Antibody variants against a PaaI family thioesterase

The target is a PaaI family thioesterase from Thermoproteus: MAWESPRQLLSVINKRISESGILSFIGYQVVDLDIGYAEAVFHHDKRLERSGGIIHGGVIVTALDTTMGLAAMAATRGENNVTLELKVNFLEPLDGGLYKVKAKVLRKGLHTVVVDGELLKGQNVLAAKALGTYFIVRT

The starting antibody Fv, numbered sequentially along each chain: VH: QVQLVQSGAEVKKPGASVKVSCKASGYTFKDADIHWVRQAPGQGLEWMGRIEVLDGDTKYAPRLQDRVTMTRDTSTSTVYMELSSLRSEDTAVYYCAREYKATLDYWGQGTTVTVSS VL: DVVMTQSPLSLPVTLGQPASISCKSSQSLVKGNGPSFFNWFQQRPGQSPRRLIYWIDDRASGVPDRFSGSGSGTDFTLKISRVEAEDVGVYYCMQNNPDTGTFGQGTRLEIK

Co-folded model of the target and the binder:
């Protein structure tokens, strides 16, 4: 695969995402991709809420994990990976609008990739912060 | 700096065709797509279509689908819009615009096309 | 086909007063064959349109903070907290999905 210009793969990646059950349900879409970086969005949707009218924490975790794994994939020229560890701090409730998820690789090792994740709500307010470790799966 | 520079104004007779060019610079041409939008005098913006620069795939507004063709030349970083079977209602300013992150962030200067007998 | 409907179509405003423009879509932006994006554009007299607000509520670079966007589902709003002379022009909402783009009719903002 030609991961030298990862942004040119957005159409292919988003098509695969549209075929995923959970990511399609969330309305998750990748909007930028570069070496060791990924950015995605999803809209507020009542189907994603917990009681109280805010987005369920599991949805937030799913969006962060997916975006961080994609940043790791972009840093390893398209190698598959699986999550070893993910910690998420929930800082602000998500109660409307469009949510942005940004992931940046902090370190790429021989077998693992350490990734920083952020979820932002309107006006770039930080609503969740994540740190994760992704194991490179070589086939 | 991103720039979209369009070809000059055109005067055409009904039934003719027009081909407008949009030359992109200041970014990697294949990294973003190009939309075409027109505006008749005193009227609002009308979306005409989009071309995916990477592979040349197009989507057109249904009202124009039978008359519009969009192409690109990656060697010159240029996109073209051709509109055939021109009518007086096609008199408009034609804009190209770059799509980046699902929004039209840079616009060309516009090309006036006048269709008159 | 997604239809974007703006109101009002003509908006005379006194300098220094707030202004509000509504845009309604015929379909929810979270439905259809893929996600849709909602944007606002400004066209000053004699100029090309320029991006004002993208992704519902993010201001484009160089846009003053007196402009704000909000909304979800089918109902979206552009607000100007204090109108200035340079704000004269036509404002368009737009939805963009993988297949099509659609503009609202435009709202002409004028100083009265």
């Amino acid at each position: 695969m030609a991961w030298e210009s990862p942004r040119q793969l957005l159409s292919v990646i988003n098509k695969r995402i549209s075929e995923s059950g959970i990511l399609s349900f969330i309305g998750y879409q990748v909007v930028d991709l570069d070496i060791g970086y990924a950015e995605a969005v999803f809209h507020h949707d009542k189907r994603l809420e917990r009681s109280g009218g805010i987005i369920h924490g599991g949805v937030i975790v799913t969006a962060l994990d997916t975006t961080m794994g994609l940043a790791a994939m972009a840093a390893t020229r398209g190698e598959n990976n699986v999550t070893l560890e993910l910690k998420v701090n929930f800082l602000e409730p998500l109660d409307g609008g469009l949510y942005k998820v940004k992931a940046k690789v902090l370190r790429k090792g021989l077998h693992t990739v350490v990734v920083d994740g952020e979820l932002l709500k309107g006006q770039n307010v930080l609503a969740a912060k994540a740190l994760g470790t992704y194991f490179i799966v070589r086939t | 700096q991103v720039q979209l520079v369009q070809s000059g104004a055109e005067v055409k007779k009904p039934g003719a065709s027009v081909k407008v060019s949009c030359k992109a610079s200041g970014y990697t041409f294949k990294d973003a797509d190009i939309h075409w939008v027109r505006q008749a005098p005193g009227q609002g913006l009308e979306w005409m279509g989009r071309i995916e620069v990477l592979d040349g795939d197009t989507k057109y507004a249904p009202r124009l689908q039978d008359r519009v063709t969009m192409t690109r030349d990656t060697s010159t970083s240029t996109v073209y819009m051709e509109l055939s079977s021109l009518r007086s209602e096609d008199t408009a300013v034609y804009y190209c615009a770059r799509e980046y992150k699902a929004t039209l962030d840079y616009w060309g200067q516009g090309t006036t096309v006048t269709v008159s007998s | 086909d997604v239809v974007m409907t703006q109101s009002p179509l003509s908006l005379p405003v006194t300098l220094g007063q707030p202004a509000s423009i509504s845009c309604k879509s015929s379909q929810s932006l979270v439905k259809g064959n893929g996600p849709s994006f909602f944007n606002w554009f400004q066209q000053r007299p004699g100029q090309s349109p320029r991006r004002l607000i993208y992704w519902i509520d993010d201001r484009a670079s160089g846009v003053p903070d007196r402009f704000s966007g909000s909304g979800s589902g089918t109902d979206f709003t552009l607000k100007i907290s204090r109108v200035e002379a340079e704000d004269v022009g036509v404002y368009y909402c737009m939805q963009n999905n993988p297949d099509t783009g659609t503009f609202g009719q435009g709202t002409r903002l004028e100083i009265k």

All structures and binding effects described here are computed, and none are measured.

The first design, V to S at light position 30, is a probable improvement in binding. Valine in this CDR-L1 position rests against target H43. Serine keeps that contact and adds a hydrogen bond to target D45, so the gain plausibly comes from offering a hydroxyl to an acidic loop residue. This becomes the working design.

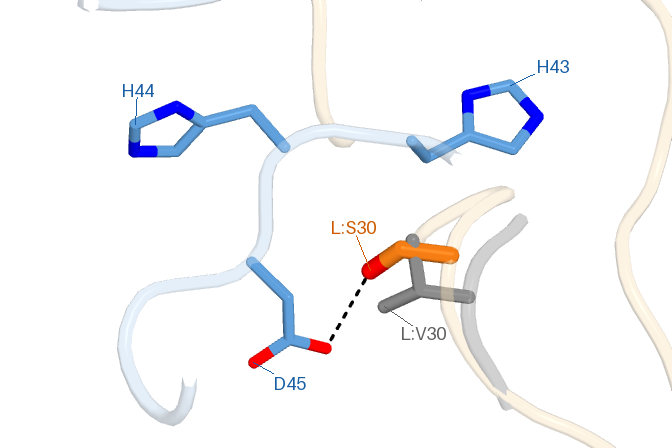
V to S at light position 30, with the old side chain in gray, the new one in orange, and target H43, H44 and D45 in blue. Each close-up shows one of several predicted models, with close polar atoms joined by dashes; the description keeps to bonds found in a majority of the models.

Changing K to L at heavy position 101 brings a large loss in predicted affinity. This CDR-H3 lysine forms salt bridges with D32 and E39 on the target's strands. The variant cannot be placed reliably on the target, but leucine has no charge to offer those acids, which likely explains the loss. Lysine stays.

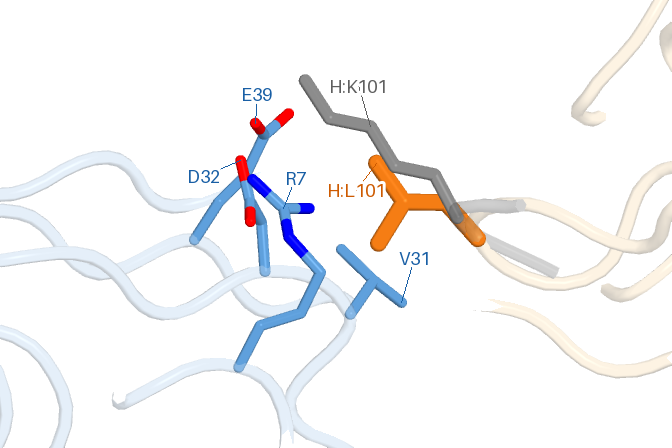
K to L at heavy position 101, laid onto the earlier pose, with target R7, V31, D32 and E39.

With I to Q at light position 56, one would expect far weaker binding than from the working design. The isoleucine, in CDR-L2, only grazes target H43, G97 and L98, and the variant has no dependable bound structure, so contacts do not explain the drop. Isoleucine, which is kept, may help shape its own loop.

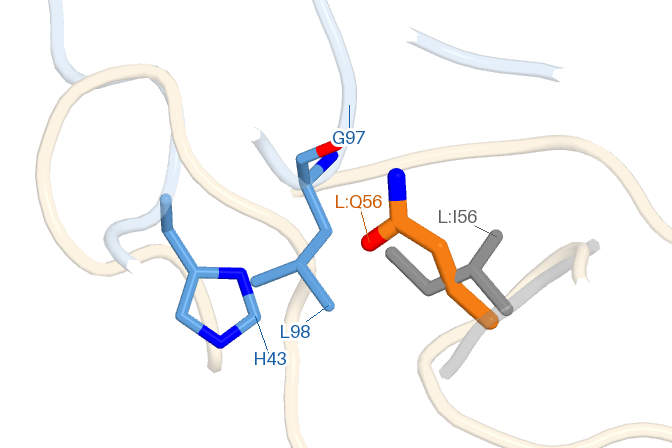
I to Q at light position 56, laid onto the earlier pose, with target H43, G97 and L98.

Under D to Y at light position 58, predicted affinity falls sharply. This CDR-L2 aspartate makes a salt bridge with target K100 and a hydrogen bond to target N124. How the variant would sit is uncertain, but a bulky, neutral ring seems a poor substitute for a small acid facing a lysine. The edit is dropped.

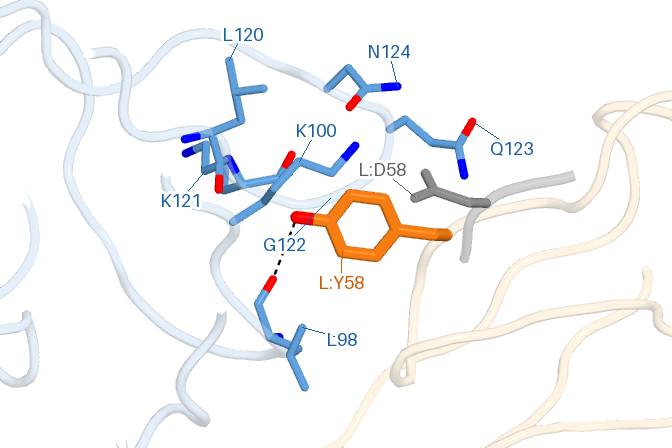
D to Y at light position 58, with target residues including L98, K100 and N124.

Think of S to Y at light position 30 as a downgrade to modelled binding. Tyrosine reaches further, lying against target I26, G27, D45 and R47 and hydrogen bonding to R47 and the backbone of F25 and I26. However, it gives up serine's contact with target H43 and hydrogen bond to D45. Those seem to matter more than a wider footprint, and serine stays.

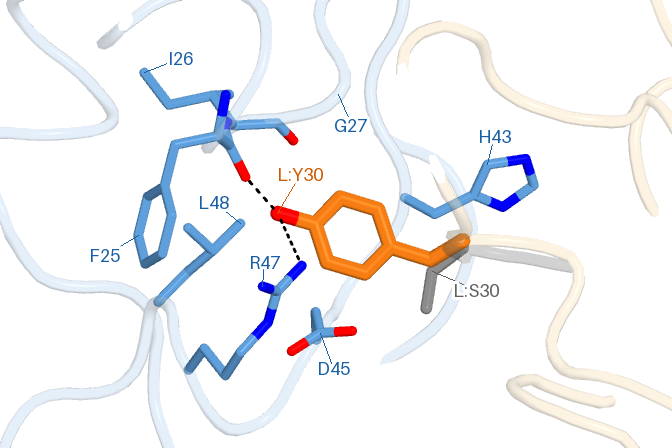
S to Y at light position 30, with target residues including F25, I26, H43, D45 and R47.

The edit K to P at heavy position 101 is a probable impairment, and a severe one. No trustworthy complex emerges. Proline may distort CDR-H3, but leucine fares badly here too, so the simpler inference is that both lack the charge that pairs with target D32 and E39. The working design is unchanged.

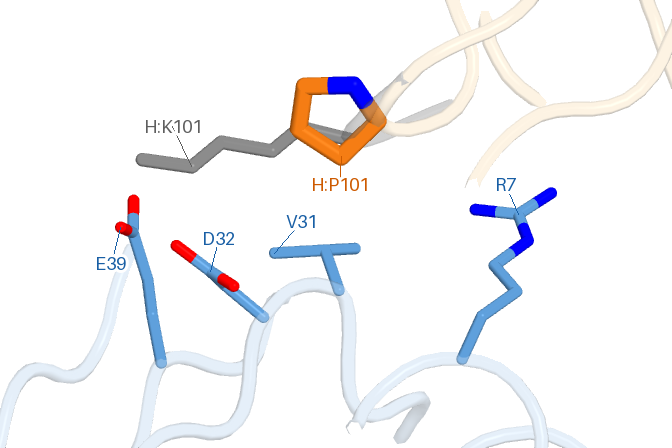
K to P at heavy position 101, with target R7, V31, D32 and E39.

Changing D to Y at light position 57 gives a gain in predicted affinity. This CDR-L2 aspartate forms a salt bridge with target K100, touches G122 and hydrogen bonds to the backbone of Q123. Tyrosine instead lies against target L98, G122 and Q123 and hydrogen bonds to the L98 backbone. Elsewhere, light S72 in the framework gains contact with target G96, while heavy K101 loses its salt bridge to target E39 and light D58 its hydrogen bond to target N124. Covering the leucine and nearby loop with a ring apparently outweighs these losses, and the edit is carried forward.

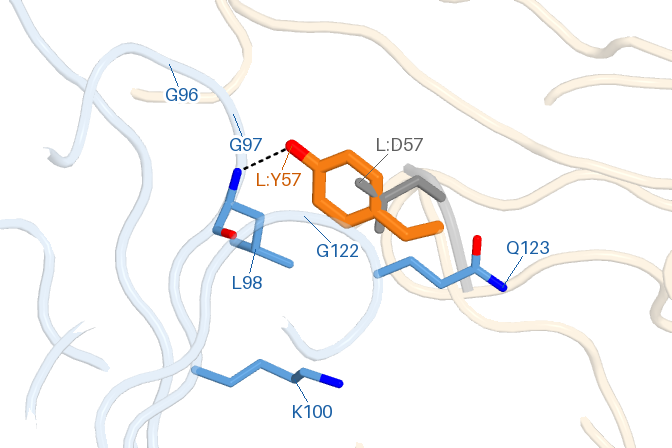
D to Y at light position 57, with target residues including L98, K100, G122 and Q123.

One would expect the design with S to L at light position 30 to bind more weakly than the working design. Leucine still touches target H43 and D45 but cannot hydrogen bond through its side chain. Light S72 also loses a hydrogen bond to the target G97 backbone, although heavy K101 regains its salt bridge to target E39. Serine is kept, and since valine, tyrosine and leucine all lack its bond to target D45, that bond is its likely advantage.

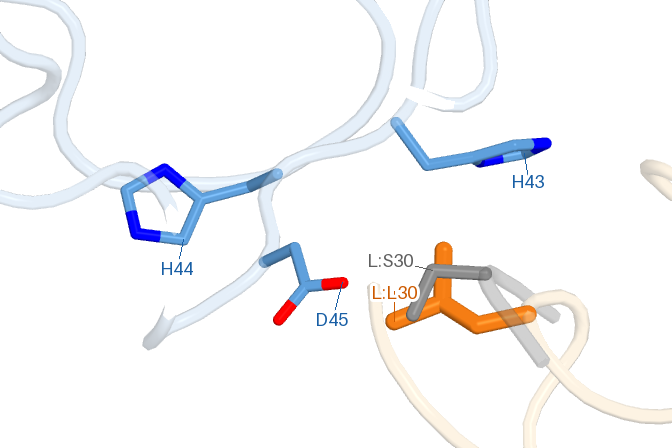
S to L at light position 30, with target H43, H44 and D45.

Under F to Y at light position 37, computed affinity goes down. Both rings, in CDR-L1, sit against target Q29, V31 and V41, and tyrosine adds a hydrogen bond to Q29. The contacts alone do not account for the result. Perhaps stripping water from a hydroxyl near these valines costs more than the bond repays. Phenylalanine stays.

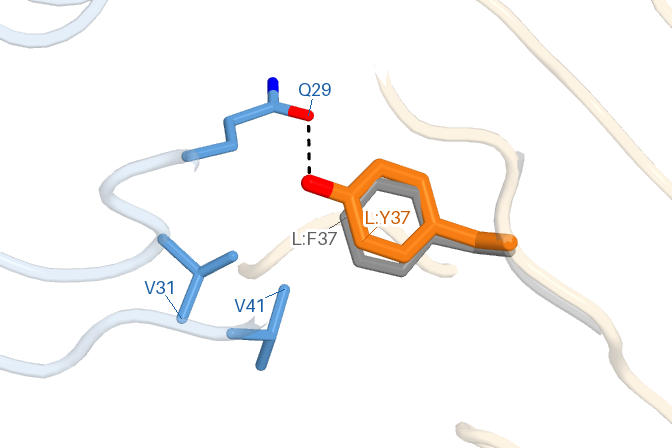
F to Y at light position 37, with target Q29, V31 and V41.

Think of K to Q at heavy position 30 as neutral for predicted binding. Either residue in this CDR-H1 position only brushes target Q8, which suggests that the charge contributes little at the rim of the interface. The edit is not kept.

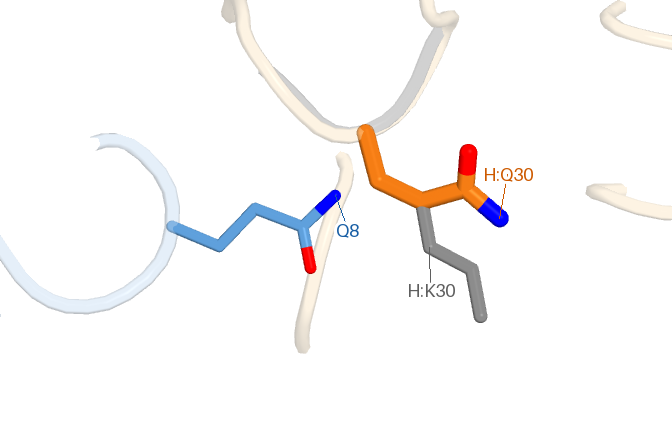
K to Q at heavy position 30, with target Q8.

The edit W to K at light position 55 is predicted to impair binding greatly. This CDR-L2 tryptophan spreads across V31, E39, L98 and K100 on the target's strands. The variant finds no convincing placement, probably because a slender, charged chain cannot cover the valine and leucine as a broad ring does. Tryptophan remains.

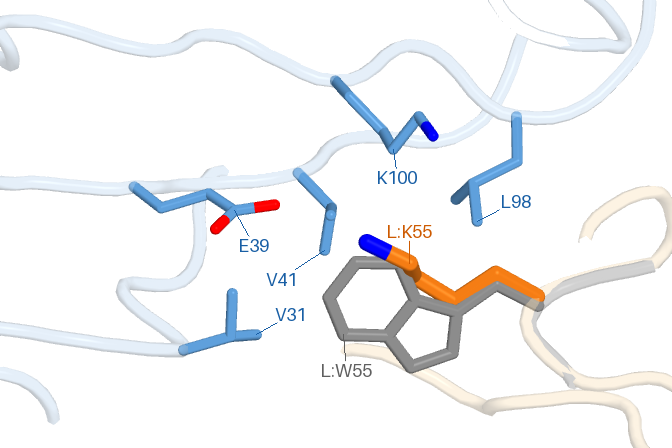
W to K at light position 55, laid onto the earlier pose, with target V31, E39, V41, L98 and K100.

Changing S to R at light position 36 leaves predicted affinity about level. This CDR-L1 residue makes a backbone hydrogen bond to target H43 in both designs, which may be why so different a side chain is tolerated. Light S72 loses contact with target G96 at no evident cost. The working design keeps serine.

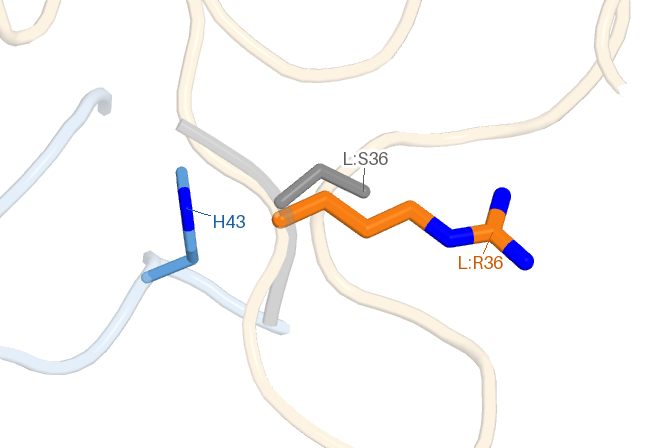
S to R at light position 36, with target H43.

With S to P at light position 36, one would expect a weaker hold on the target. The backbone hydrogen bond to target H43 survives, but light S72 loses its bond to the target G97 backbone. Since arginine is tolerated, proline's restricted backbone may be the trouble, subtly shifting how the light chain sits. The edit is set aside.

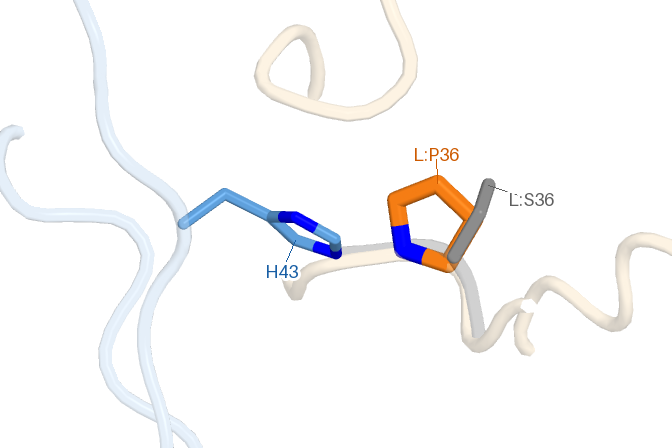
S to P at light position 36, with target H43.

Under G to P at light position 34, predicted affinity goes up. The glycine, also in CDR-L1, has no lasting contact with the target, whereas proline rests on target Q29. New hydrogen bonds join light N33 to the target S18 backbone, the light P35 backbone to target Q29, and heavy E52 to target S11, while light S72 loses contact with target G96. Proline may steady a flexible loop in a shape that suits the surface. The edit joins the working design.

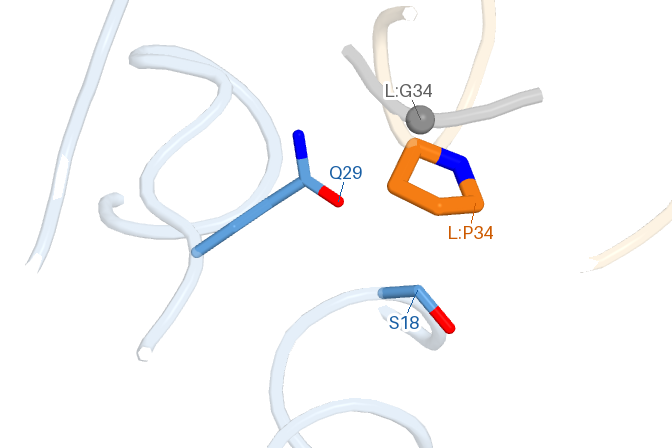
G to P at light position 34, with target S18 and Q29.

Think of K to T at heavy position 30 as making little difference to modelled binding. Lysine only skims target E4 and Q8, while threonine hydrogen bonds to Q8. At the rim, such a bond may simply replace one with water. Lysine is retained.

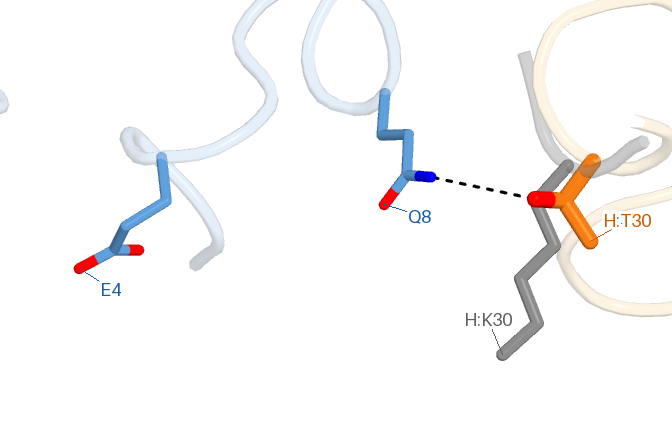
K to T at heavy position 30, with target E4 and Q8.

The best design overall carries three light chain edits: V to S at position 30, G to P at position 34 and D to Y at position 57. It is predicted to bind far better than the start, and its interface is modelled with confidence.

Its sequence is: VH: QVQLVQSGAEVKKPGASVKVSCKASGYTFKDADIHWVRQAPGQGLEWMGRIEVLDGDTKYAPRLQDRVTMTRDTSTSTVYMELSSLRSEDTAVYYCAREYKATLDYWGQGTTVTVSS VL: DVVMTQSPLSLPVTLGQPASISCKSSQSLSKGNPPSFFNWFQQRPGQSPRRLIYWIYDRASGVPDRFSGSGSGTDFTLKISRVEAEDVGVYYCMQNNPDTGTFGQGTRLEIK

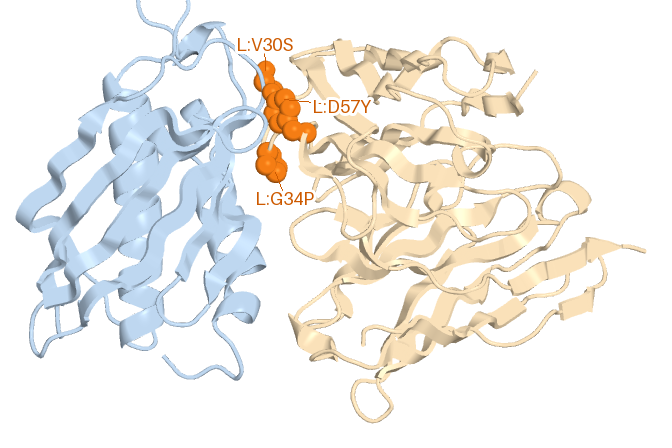
The whole final complex, with the target in pale blue, the binder in pale orange and the side chains that differ from the start as orange spheres.

Against this target, the predictions favor aromatic rings over the strands, flanked by complementary charges. Light F37 and W55 together cover target V31, V41 and L98, and light Y57 extends that cover toward target G122. Heavy K101 supplies a positive charge for target D32 and E39, and light D58 a negative one for target K100. In CDR-L1, the preference is for a small hydrogen bond donor at position 30, facing target D45, and proline at position 34, against target Q29. Heavy D31, E52, L54 and Y100 meet the target's helical R7, Q8 and S11, though no design tests alternatives there.

The predictions argue against removing either flanking charge, replacing light W55 with lysine or light I56 with glutamine, adding a hydroxyl to light F37, putting a bulky or nonpolar residue at light position 30, or placing proline at light position 36. Heavy position 30 tolerates each polar residue tried. An added hydrogen bond is not enough by itself, as its predicted value depends on where it sits and what is given up for it.